Designing a minibinder against ribosomal RNA large subunit methyltransferase H

The binder covers a surface formed by two helices and neighboring loops on ribosomal RNA large subunit methyltransferase H from Oligoflexales. It is a 64-residue minibinder that faces this surface with its first two helices and the loop between them.

Target sequence: MKIQIVKVGKPADKTYLQLAKKYETRLKSFCKLDSRILKAQDGVEKSTRDLLAKLDIDPTTLRPDPGHVIYTLDERGRNFSSPDLAKTLRTSIDDGRVKTVSFVIGGPYGVPEELKKASQHVWSLSNAVFPSDMAWVMVWEQVYRASTIIRGTSYHHA

Starting binder: QSISKEKRKIALELARFFEKLKGNDDYVLSEESPYNIIMDALGIDDEEEIKAAYKELLEEIKEQ

Co-folded model of the target and the binder:
């Protein structure tokens, strides 16, 4: 199983990129990882088509794939506690059909409704709207934290 | 040993945002997540230095 973290749009500051890289490095001991930063497109329609294509989603069916579990980030979604995220991620690890788990952080147009339809989870970090760079870093930290819960290790700065 | 200007800028942006979120009852992230993210942004390993740096960030936020 591979974890994929997908961000639409380049980070505005290289320090956000460096911070996300720290969590990526820590998380590599847990699973195969793929970090993708997609180019922001001009306009909602282009952004939607590009994102669906990059995730291999058929725009005519928009159906969740049991082999590809998708978490889309949206303030109107479900709040996951760190143990809740660990539990749902553990379920995917234990399911032999799951090949990829993707976390998608939208750009200026947010995550399109089409992608949410194809997603098993719509995840809200809080009711407040996060800037995309901060949401991205928070997703990295939360996925890493969930991995430490699954392994039974202490999460600790050192 | 000094904190880079860019790292401190990002740590301050994060601290401002997390302070804004205090009192949001729908915020379900671990309270340690804000501290850990800021700690990683600053690159500080020592718990006492983190507390001091975080306090300085909070003071700067209040002065604005």
């Amino acid at each position: 199983m591979k974890i994929q973290i997908v961000k639409v749009g380049k980070p505005a500051d290289k320090t956000y990129l460096q911070l996300a890289k720290k969590y990526e490095t820590r998380l590599k001991s847990f699973c195969k990882l793929d970090s993708r930063i997609l180019k922001a497109q001009d306009g909602v329609e282009k952004s939607t088509r590009d994102l669906l294509a990059k995730l291999d989603i058929d725009p005519t069916t928009l159906r969740p794939d049991p082999g590809h579990v998708i978490y889309t980030l949206d303030e109107r979604g479900r709040n996951f506690s760190s143990p809740d995220l660990a539990k749902t991620l553990r379920t995917s690890i234990d399911d032999g059909r799951v090949k990829t788990v993707s976390f998608v952080i939208g750009g200026p147009y947010g995550v399109p409704e089409e992608l949410k339809k194809a997603s098993q989870h719509v995840w809200s970090l809080s009711n407040a709207v996060f800037p995309s760079d901060m949401a991205w870093v928070m997703v990295w930290e939360q996925v890493y934290r969930a991995s430490t819960i699954i392994r039974g290790t202490s999460y600790h700065h050192a | 040993q000094s904190i880079s200007k860019e790292k401190r800028k990002i740590a301050l942006e994060l601290a401002r945002f997390f302070e804004k979120l205090k009192g949001n009852d729908d915020y379900v992230l671990s309270e340690e997540s804000p501290y850990n993210i800021i700690m990683d942004a600053l690159g500080i390993d020592d718990e006492e230095e983190i507390k001091a740096a975080y306090k300085e960030l909070l003071e700067e936020i209040k002065e604005q």

All structures here are computed, so every effect on binding is a prediction rather than a measurement. Each design makes substitutions in the incumbent, the best binder so far, and is compared with it.

Q: What do N24L, Y27I, E32L and D40I do to the starting binder?

A: Predicted binding is much weaker, and the binder has no reliable placement. In the incumbent, Glu32 forms a salt bridge with target Arg145, while Asp40 pairs with target Arg26 and hydrogen-bonds to Lys22 and Tyr23. Hydrocarbon side chains cannot make salt bridges, a plausible cost, though the loop substitutions may also matter.

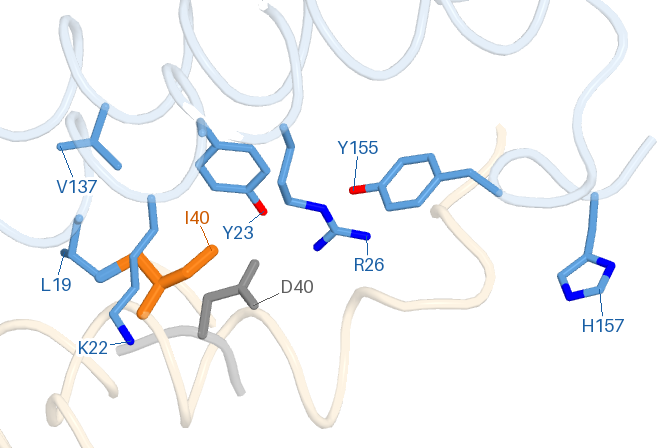
D40I near target Lys22, Tyr23 and Arg26, with the old side chain gray, the new one orange and target residues blue. Here and below, any dashes link polar atoms that lie close in one sampled model; the text follows the consensus of the predictions, so the two can differ.

Q: How does a design with E13L, L21T, E32W and M39T fare?

A: It is predicted to weaken binding greatly, leaving the pose uncertain. Tryptophan cannot replace the charge that binder Glu32 offers target Arg145, and threonine shortens binder Leu21, which rests against target Phe130. Either could contribute.

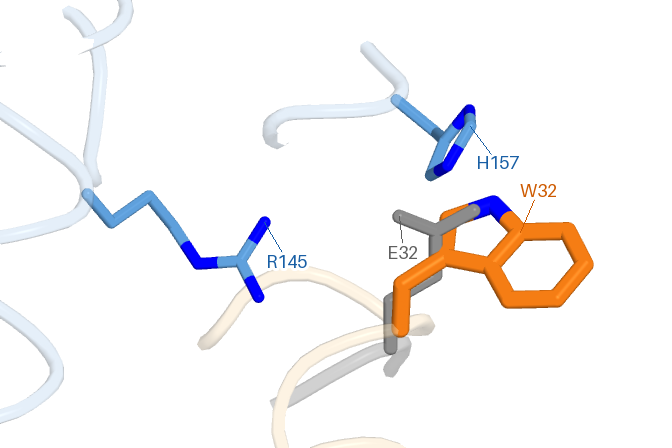
E32W beside target Arg145 and His157.

Q: What follows from E6P, L14R, F17Y and F18N?

A: Predicted binding is far weaker, with no dependable complex. Binder Leu14, Phe17 and Phe18 cover a hydrophobic patch of target Phe130, Pro131, Met134 and Met138. Charged or polar groups probably suit it poorly, and proline may disturb the first helix.

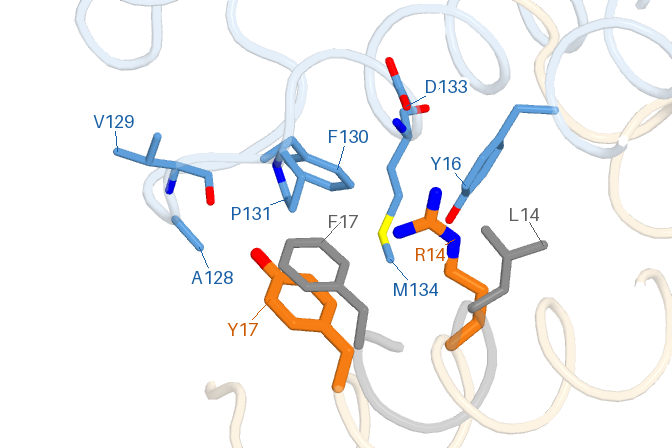
F17Y and L14R laid onto the earlier design's pose, near target Phe130, Pro131 and Met134.

Q: What does V28L do alone?

A: It is predicted to weaken binding, and the placement becomes unreliable. Val28, in the binder's loop, packs against target Asn79. Leucine is longer and branches farther from the backbone, so it may fit this spot less well.

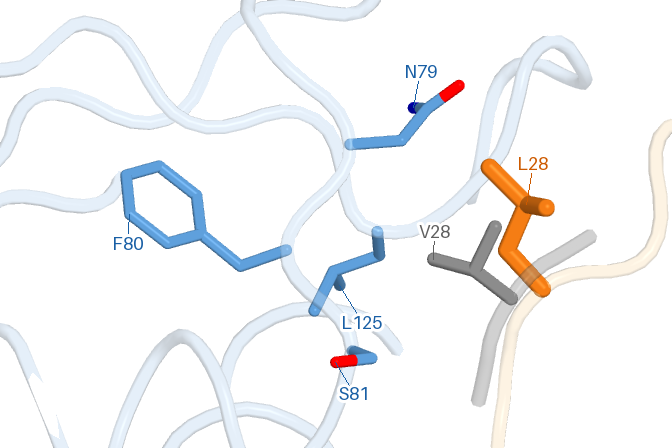
V28L beside target Asn79, Phe80 and Ser81.

Q: What about I10N, L14Y, E32Q and D45F?

A: Predicted binding is much weaker, and no pose is trustworthy. Binder Ile10 packs against target Asp13, Thr15 and Tyr16, where asparagine offers less nonpolar surface. Glutamine also removes the charge facing target Arg145. Their separate effects are unknown.

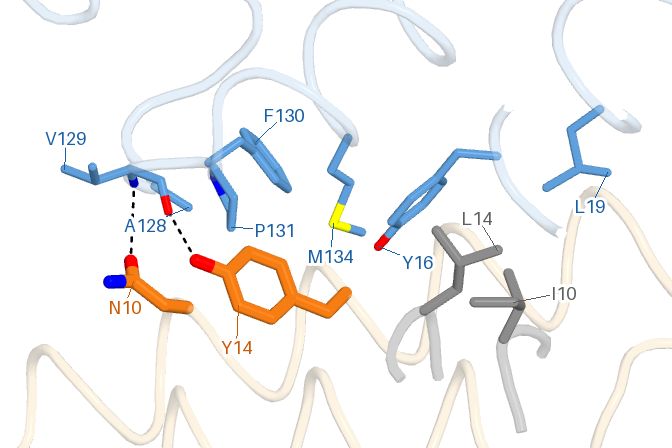
L14Y and I10N near target Tyr16, Leu19 and Met134.

Q: How does N36Q change the picture?

A: Predicted binding is stronger, and this design becomes the incumbent. Both amides pack against target Tyr155, while binder Leu29 loses target Leu125 and binder Ser30 loses target Arg145. Glutamine's extra reach may improve the fit, but the contacts do not explain the gain.

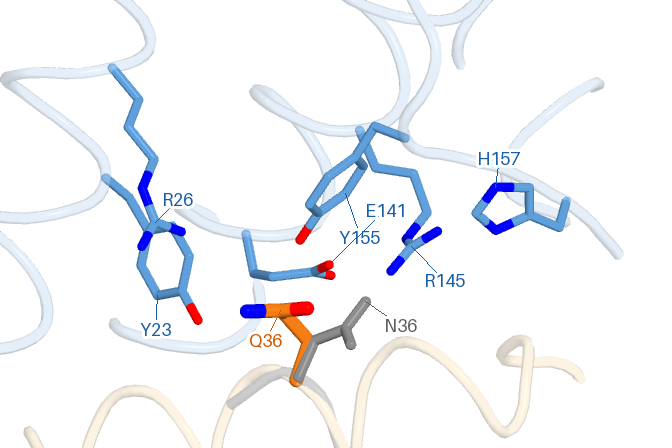
N36Q near target Glu141, Arg145 and Tyr155.

Q: What happens with E13N?

A: This substitution is predicted to weaken binding. The incumbent's Glu13 hydrogen-bonds to target Tyr16, whereas the shorter asparagine only grazes Tyr16 and Met134. Losing that bond in this setting is the likely cost.

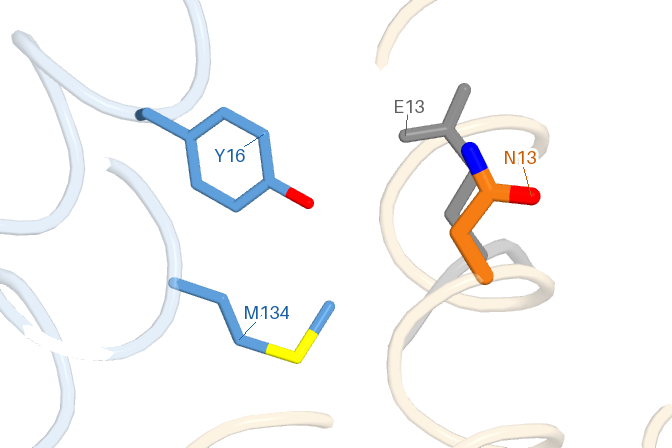
E13N beside target Tyr16 and Met134.

Q: How do K7R, K9T, F18A and D26A fare together?

A: Predicted binding is far weaker, without a credible pose. Alanine removes both the ring that binder Phe18 sets against target Met138 and the group with which binder Asp26 can hydrogen-bond to target Asn127. These seem likelier causes than replacing the lysines, which have little target contact.

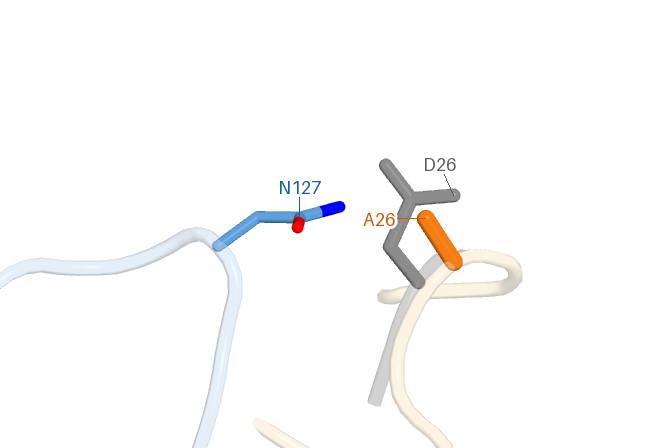
D26A beside target Asn127.

Q: What comes of F17P, N24L, L29M and E32S?

A: The set is predicted to weaken binding sharply, and the binder's position is unresolved. Proline removes the ring lying on target Phe130, Pro131 and Met134 and may kink the helix. Serine is uncharged and probably too short to engage target Arg145 and His157 as binder Glu32 does.

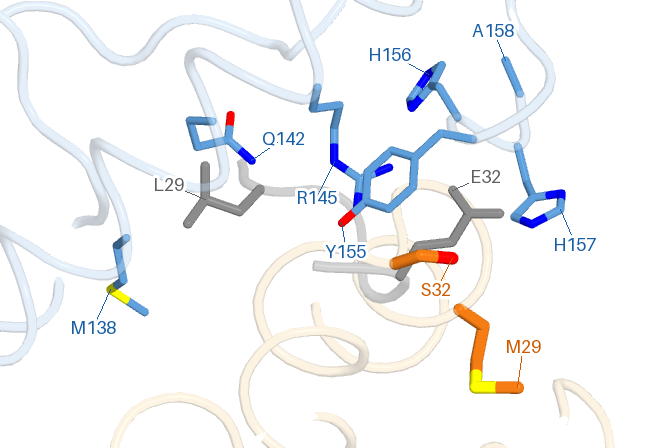
E32S and L29M near target Gln142, Arg145 and His157.

Q: What is the effect of I10V, F17L, N24D and D26S?

A: Predicted binding is stronger, and all four carry forward. Binder Val10 keeps isoleucine's partners, and Leu17 still covers target Phe130 and Met134, though not Pro131. Binder Ser26 packs on target Ser126 and Asn127 and hydrogen-bonds to the latter's backbone. Nearby, binder Tyr27, Leu29 and Ser30 gain contacts with target Ser126, Ser81 and Ser82, respectively. A better-seated loop may explain the result, but no substitution is isolated.

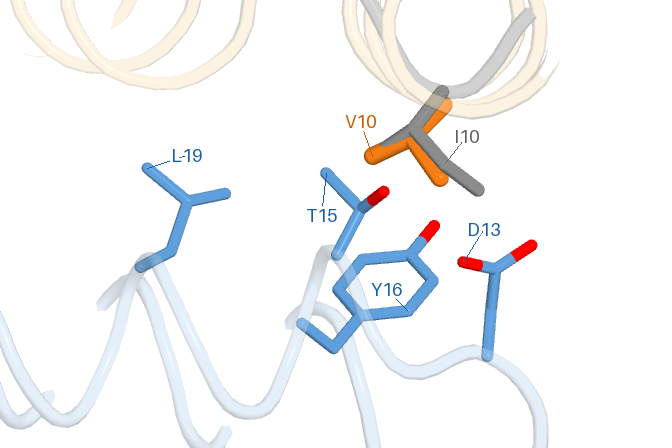
I10V near target Asp13, Thr15 and Tyr16.

Q: What do E6S, L14F, Y27F and I50Y bring?

A: They are predicted to strengthen binding and give a new incumbent. Where binder Leu14 packs only on target Met134, phenylalanine also reaches Tyr16, Val137 and Met138, plausibly filling the hydrophobic patch better. Binder Ser6 trades a salt bridge with target Lys14 for hydrogen bonds to Asp13 and Thr15. Binder Phe27 keeps tyrosine's partners, and Tyr50 has no steady target contact. The credit belongs to the set.

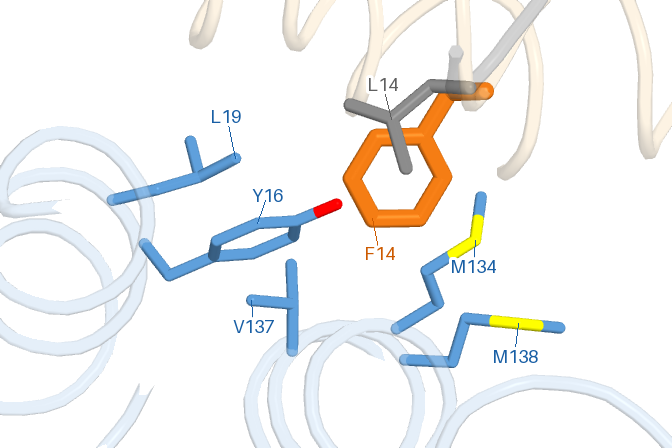
L14F among target Tyr16, Met134, Val137 and Met138.

Q: How does the binder respond to F14R, L29E, Q36D and D40N?

A: Predicted binding is much weaker, and the model cannot place it reliably. Arginine puts a charge where binder Phe14 meets hydrophobic side chains, while asparagine removes the charge pairing with target Arg26. Both are plausible penalties.

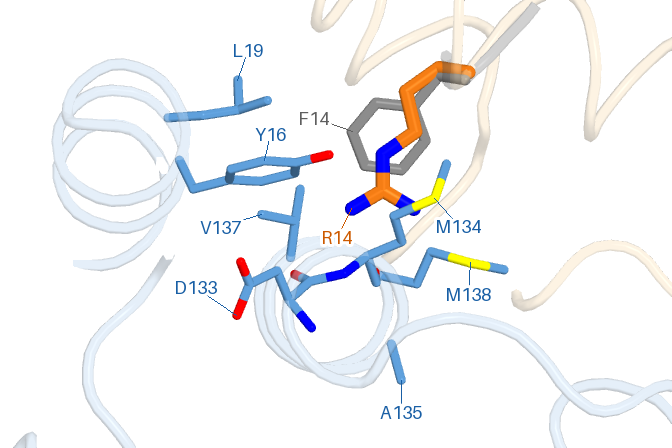
F14R laid onto the earlier design's pose, near target Tyr16, Met134, Val137 and Met138.

Q: What results from F14Y, F18Y, S26V and S33P?

A: Together they are predicted to weaken binding greatly. Binder Ser33 hydrogen-bonds to target Glu141, Gln142 and Arg145, whereas proline makes no steady contact. Binder Val26 loses serine's hydrogen bonds to target Asn79 and Asn127, and binder Tyr18 only brushes target Met138. Binder Tyr14 keeps its packing and adds a bond to the backbone of target Met134, so the damage probably lies elsewhere.

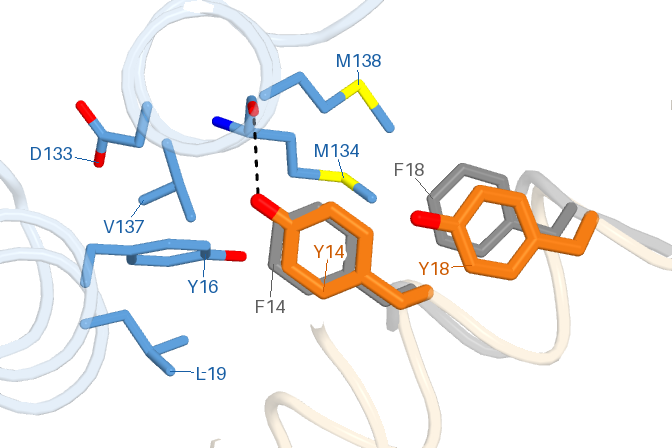
F14Y and F18Y near target Tyr16, Met134 and Met138.

Q: How about S2N, S4T, K7Q and E13N?

A: Predicted binding is stronger, making this the incumbent. Binder Gln7 gains a backbone hydrogen bond to target Thr15, which lysine only skims. Binder Asn13 now keeps the bond to target Tyr16 and packs on Met134, while binder Ala41 gains target Leu19. Positions 2 and 4 have no steady contact. E13N loses when made alone in an earlier incumbent, so its effect may depend on its surroundings.

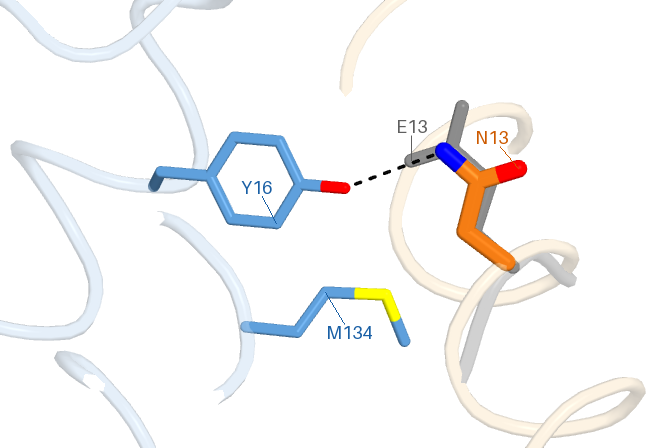
E13N with target Tyr16 and Met134.

Q: What do F14R, D24S, E32R and D40N do?

A: Predicted binding is far weaker, with the pose in doubt. Binder Arg32 would face target Arg145 with a like charge, binder Arg14 would intrude on the hydrophobic patch, and binder Asn40 cannot form a salt bridge with target Arg26. Any of these might be responsible.

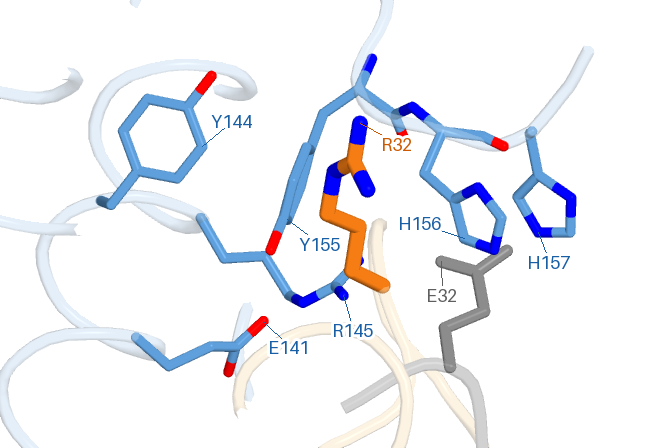
E32R laid onto the earlier design's pose, near target Arg145 and His157.

Q: Where do F18Y, V28E, L29F and Q36S lead?

A: They are predicted to weaken binding markedly. Binder Glu28 keeps valine's packing on target Asn79 and Ser81 but brings a negative charge near Asp84, and binder Ser36 loses its packing on target Tyr155. Binder Tyr18 still meets target Met138, and binder Phe29 adds target Trp123, Leu125 and Met138. Repulsion and lost packing may outweigh those additions.

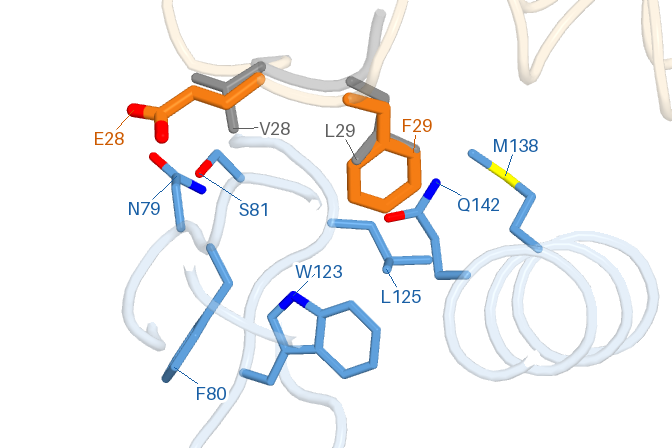
L29F and V28E near target Asn79, Ser81, Trp123 and Leu125.

Q: What is the outcome of V10N, F14V, S33Y and A41L?

A: Predicted binding is much weaker, and no convincing pose emerges. The first two substitutions reduce the nonpolar surface facing target Tyr16. Tyrosine probably crowds the polar site of binder Ser33, and leucine may be too bulky where binder Ala41 meets target Leu19.

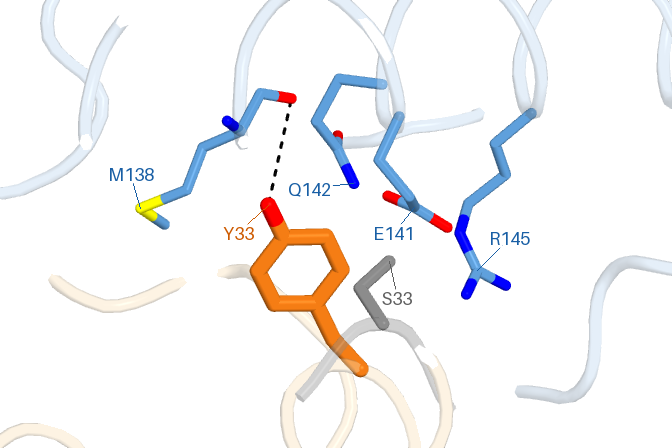
S33Y near target Glu141, Gln142 and Arg145.

Q: What does Q36Y do by itself?

A: It is predicted to weaken binding. Tyrosine packs on target Tyr155 just as glutamine does, and binder Ser30 regains target Arg145, so the contacts leave the loss unexplained. A rigid ring may fit less comfortably than a long, flexible amide.

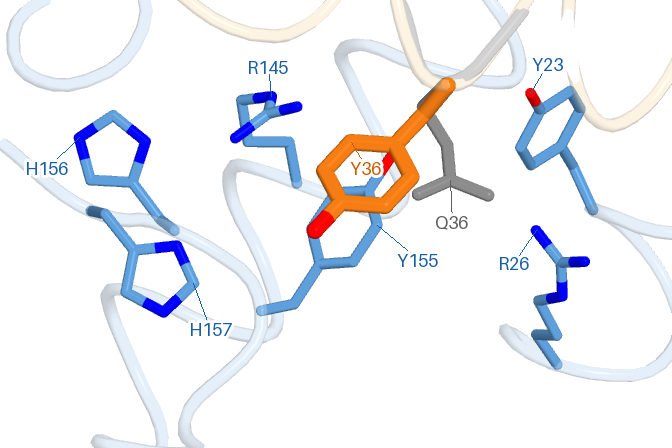
Q36Y near target Arg145, Tyr155 and His157.

Q: How do D24E, S26T, L29V and E32D compare?

A: Predicted binding is weaker. Binder Asp32 keeps the salt bridge to target Arg145 but loses glutamate's hydrogen bond and packing with His157, suggesting that length matters as well as charge. Binder Thr26 and Val29 retain their partners, while Glu24 loses aspartate's faint contacts. No single cause is established.

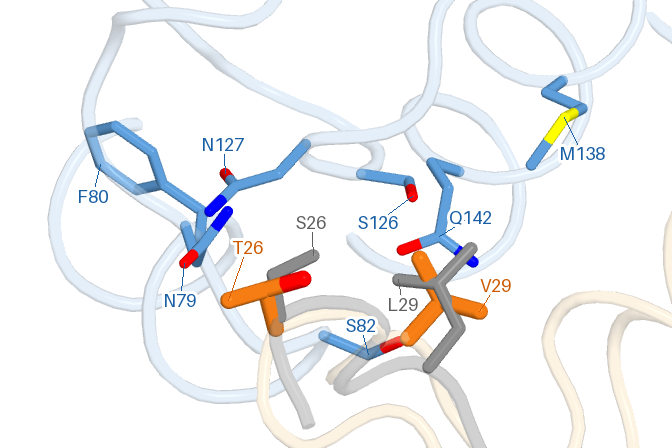
S26T and L29V near target Asn79, Asn127 and Gln142.

The best design is the incumbent produced by S2N, S4T, K7Q and E13N. It also carries E6S, I10V, L14F, F17L, N24D, D26S, Y27F, N36Q and I50Y. Its interface is modeled with confidence, and its predicted binding is far stronger than the starting binder's.

Final binder: QNITKSQRKVALNFARLFEKLKGDDSFVLSEESPYQIIMDALGIDDEEEYKAAYKELLEEIKEQ

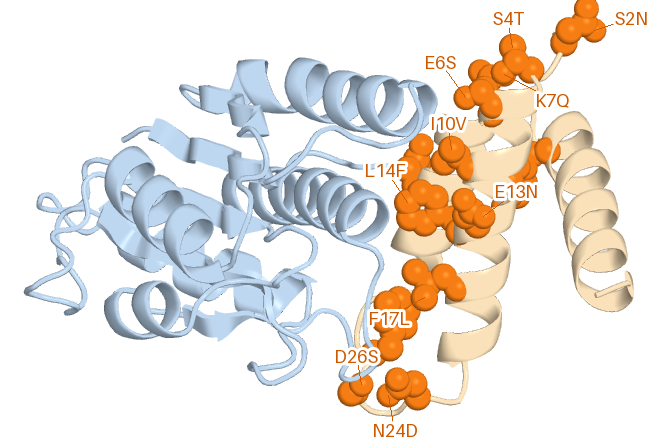
The final complex, with the target pale blue, the binder pale orange and side chains that differ from the start as orange spheres.

The predictions favor a hydrophobic face on the binder's first helix: Val10 against target Tyr16, with Phe14, Leu17 and Phe18 covering target Phe130, Met134, Val137 and Met138. In the loop, they favor a small polar Ser26 at target Asn127 and a compact Val28 at target Asn79 and Ser81.

On the second helix, they favor binder Glu32 reaching target Arg145 and His157, a small Ser33 hydrogen-bonding to target Glu141, Gln142 and Arg145, Gln36 against target Tyr155, and Asp40 paired with target Arg26. Binder Ile37 packs on target Met138 and Glu141 but is never varied.

The predictions argue against charge in the hydrophobic patch, loss of either of those acids, proline in the contacting helices, leucine or glutamate at binder position 28, and tyrosine at 33 or 36. Only the preferences at 28 and 36 have direct support from single substitutions; the rest are inferred from substitutions made together.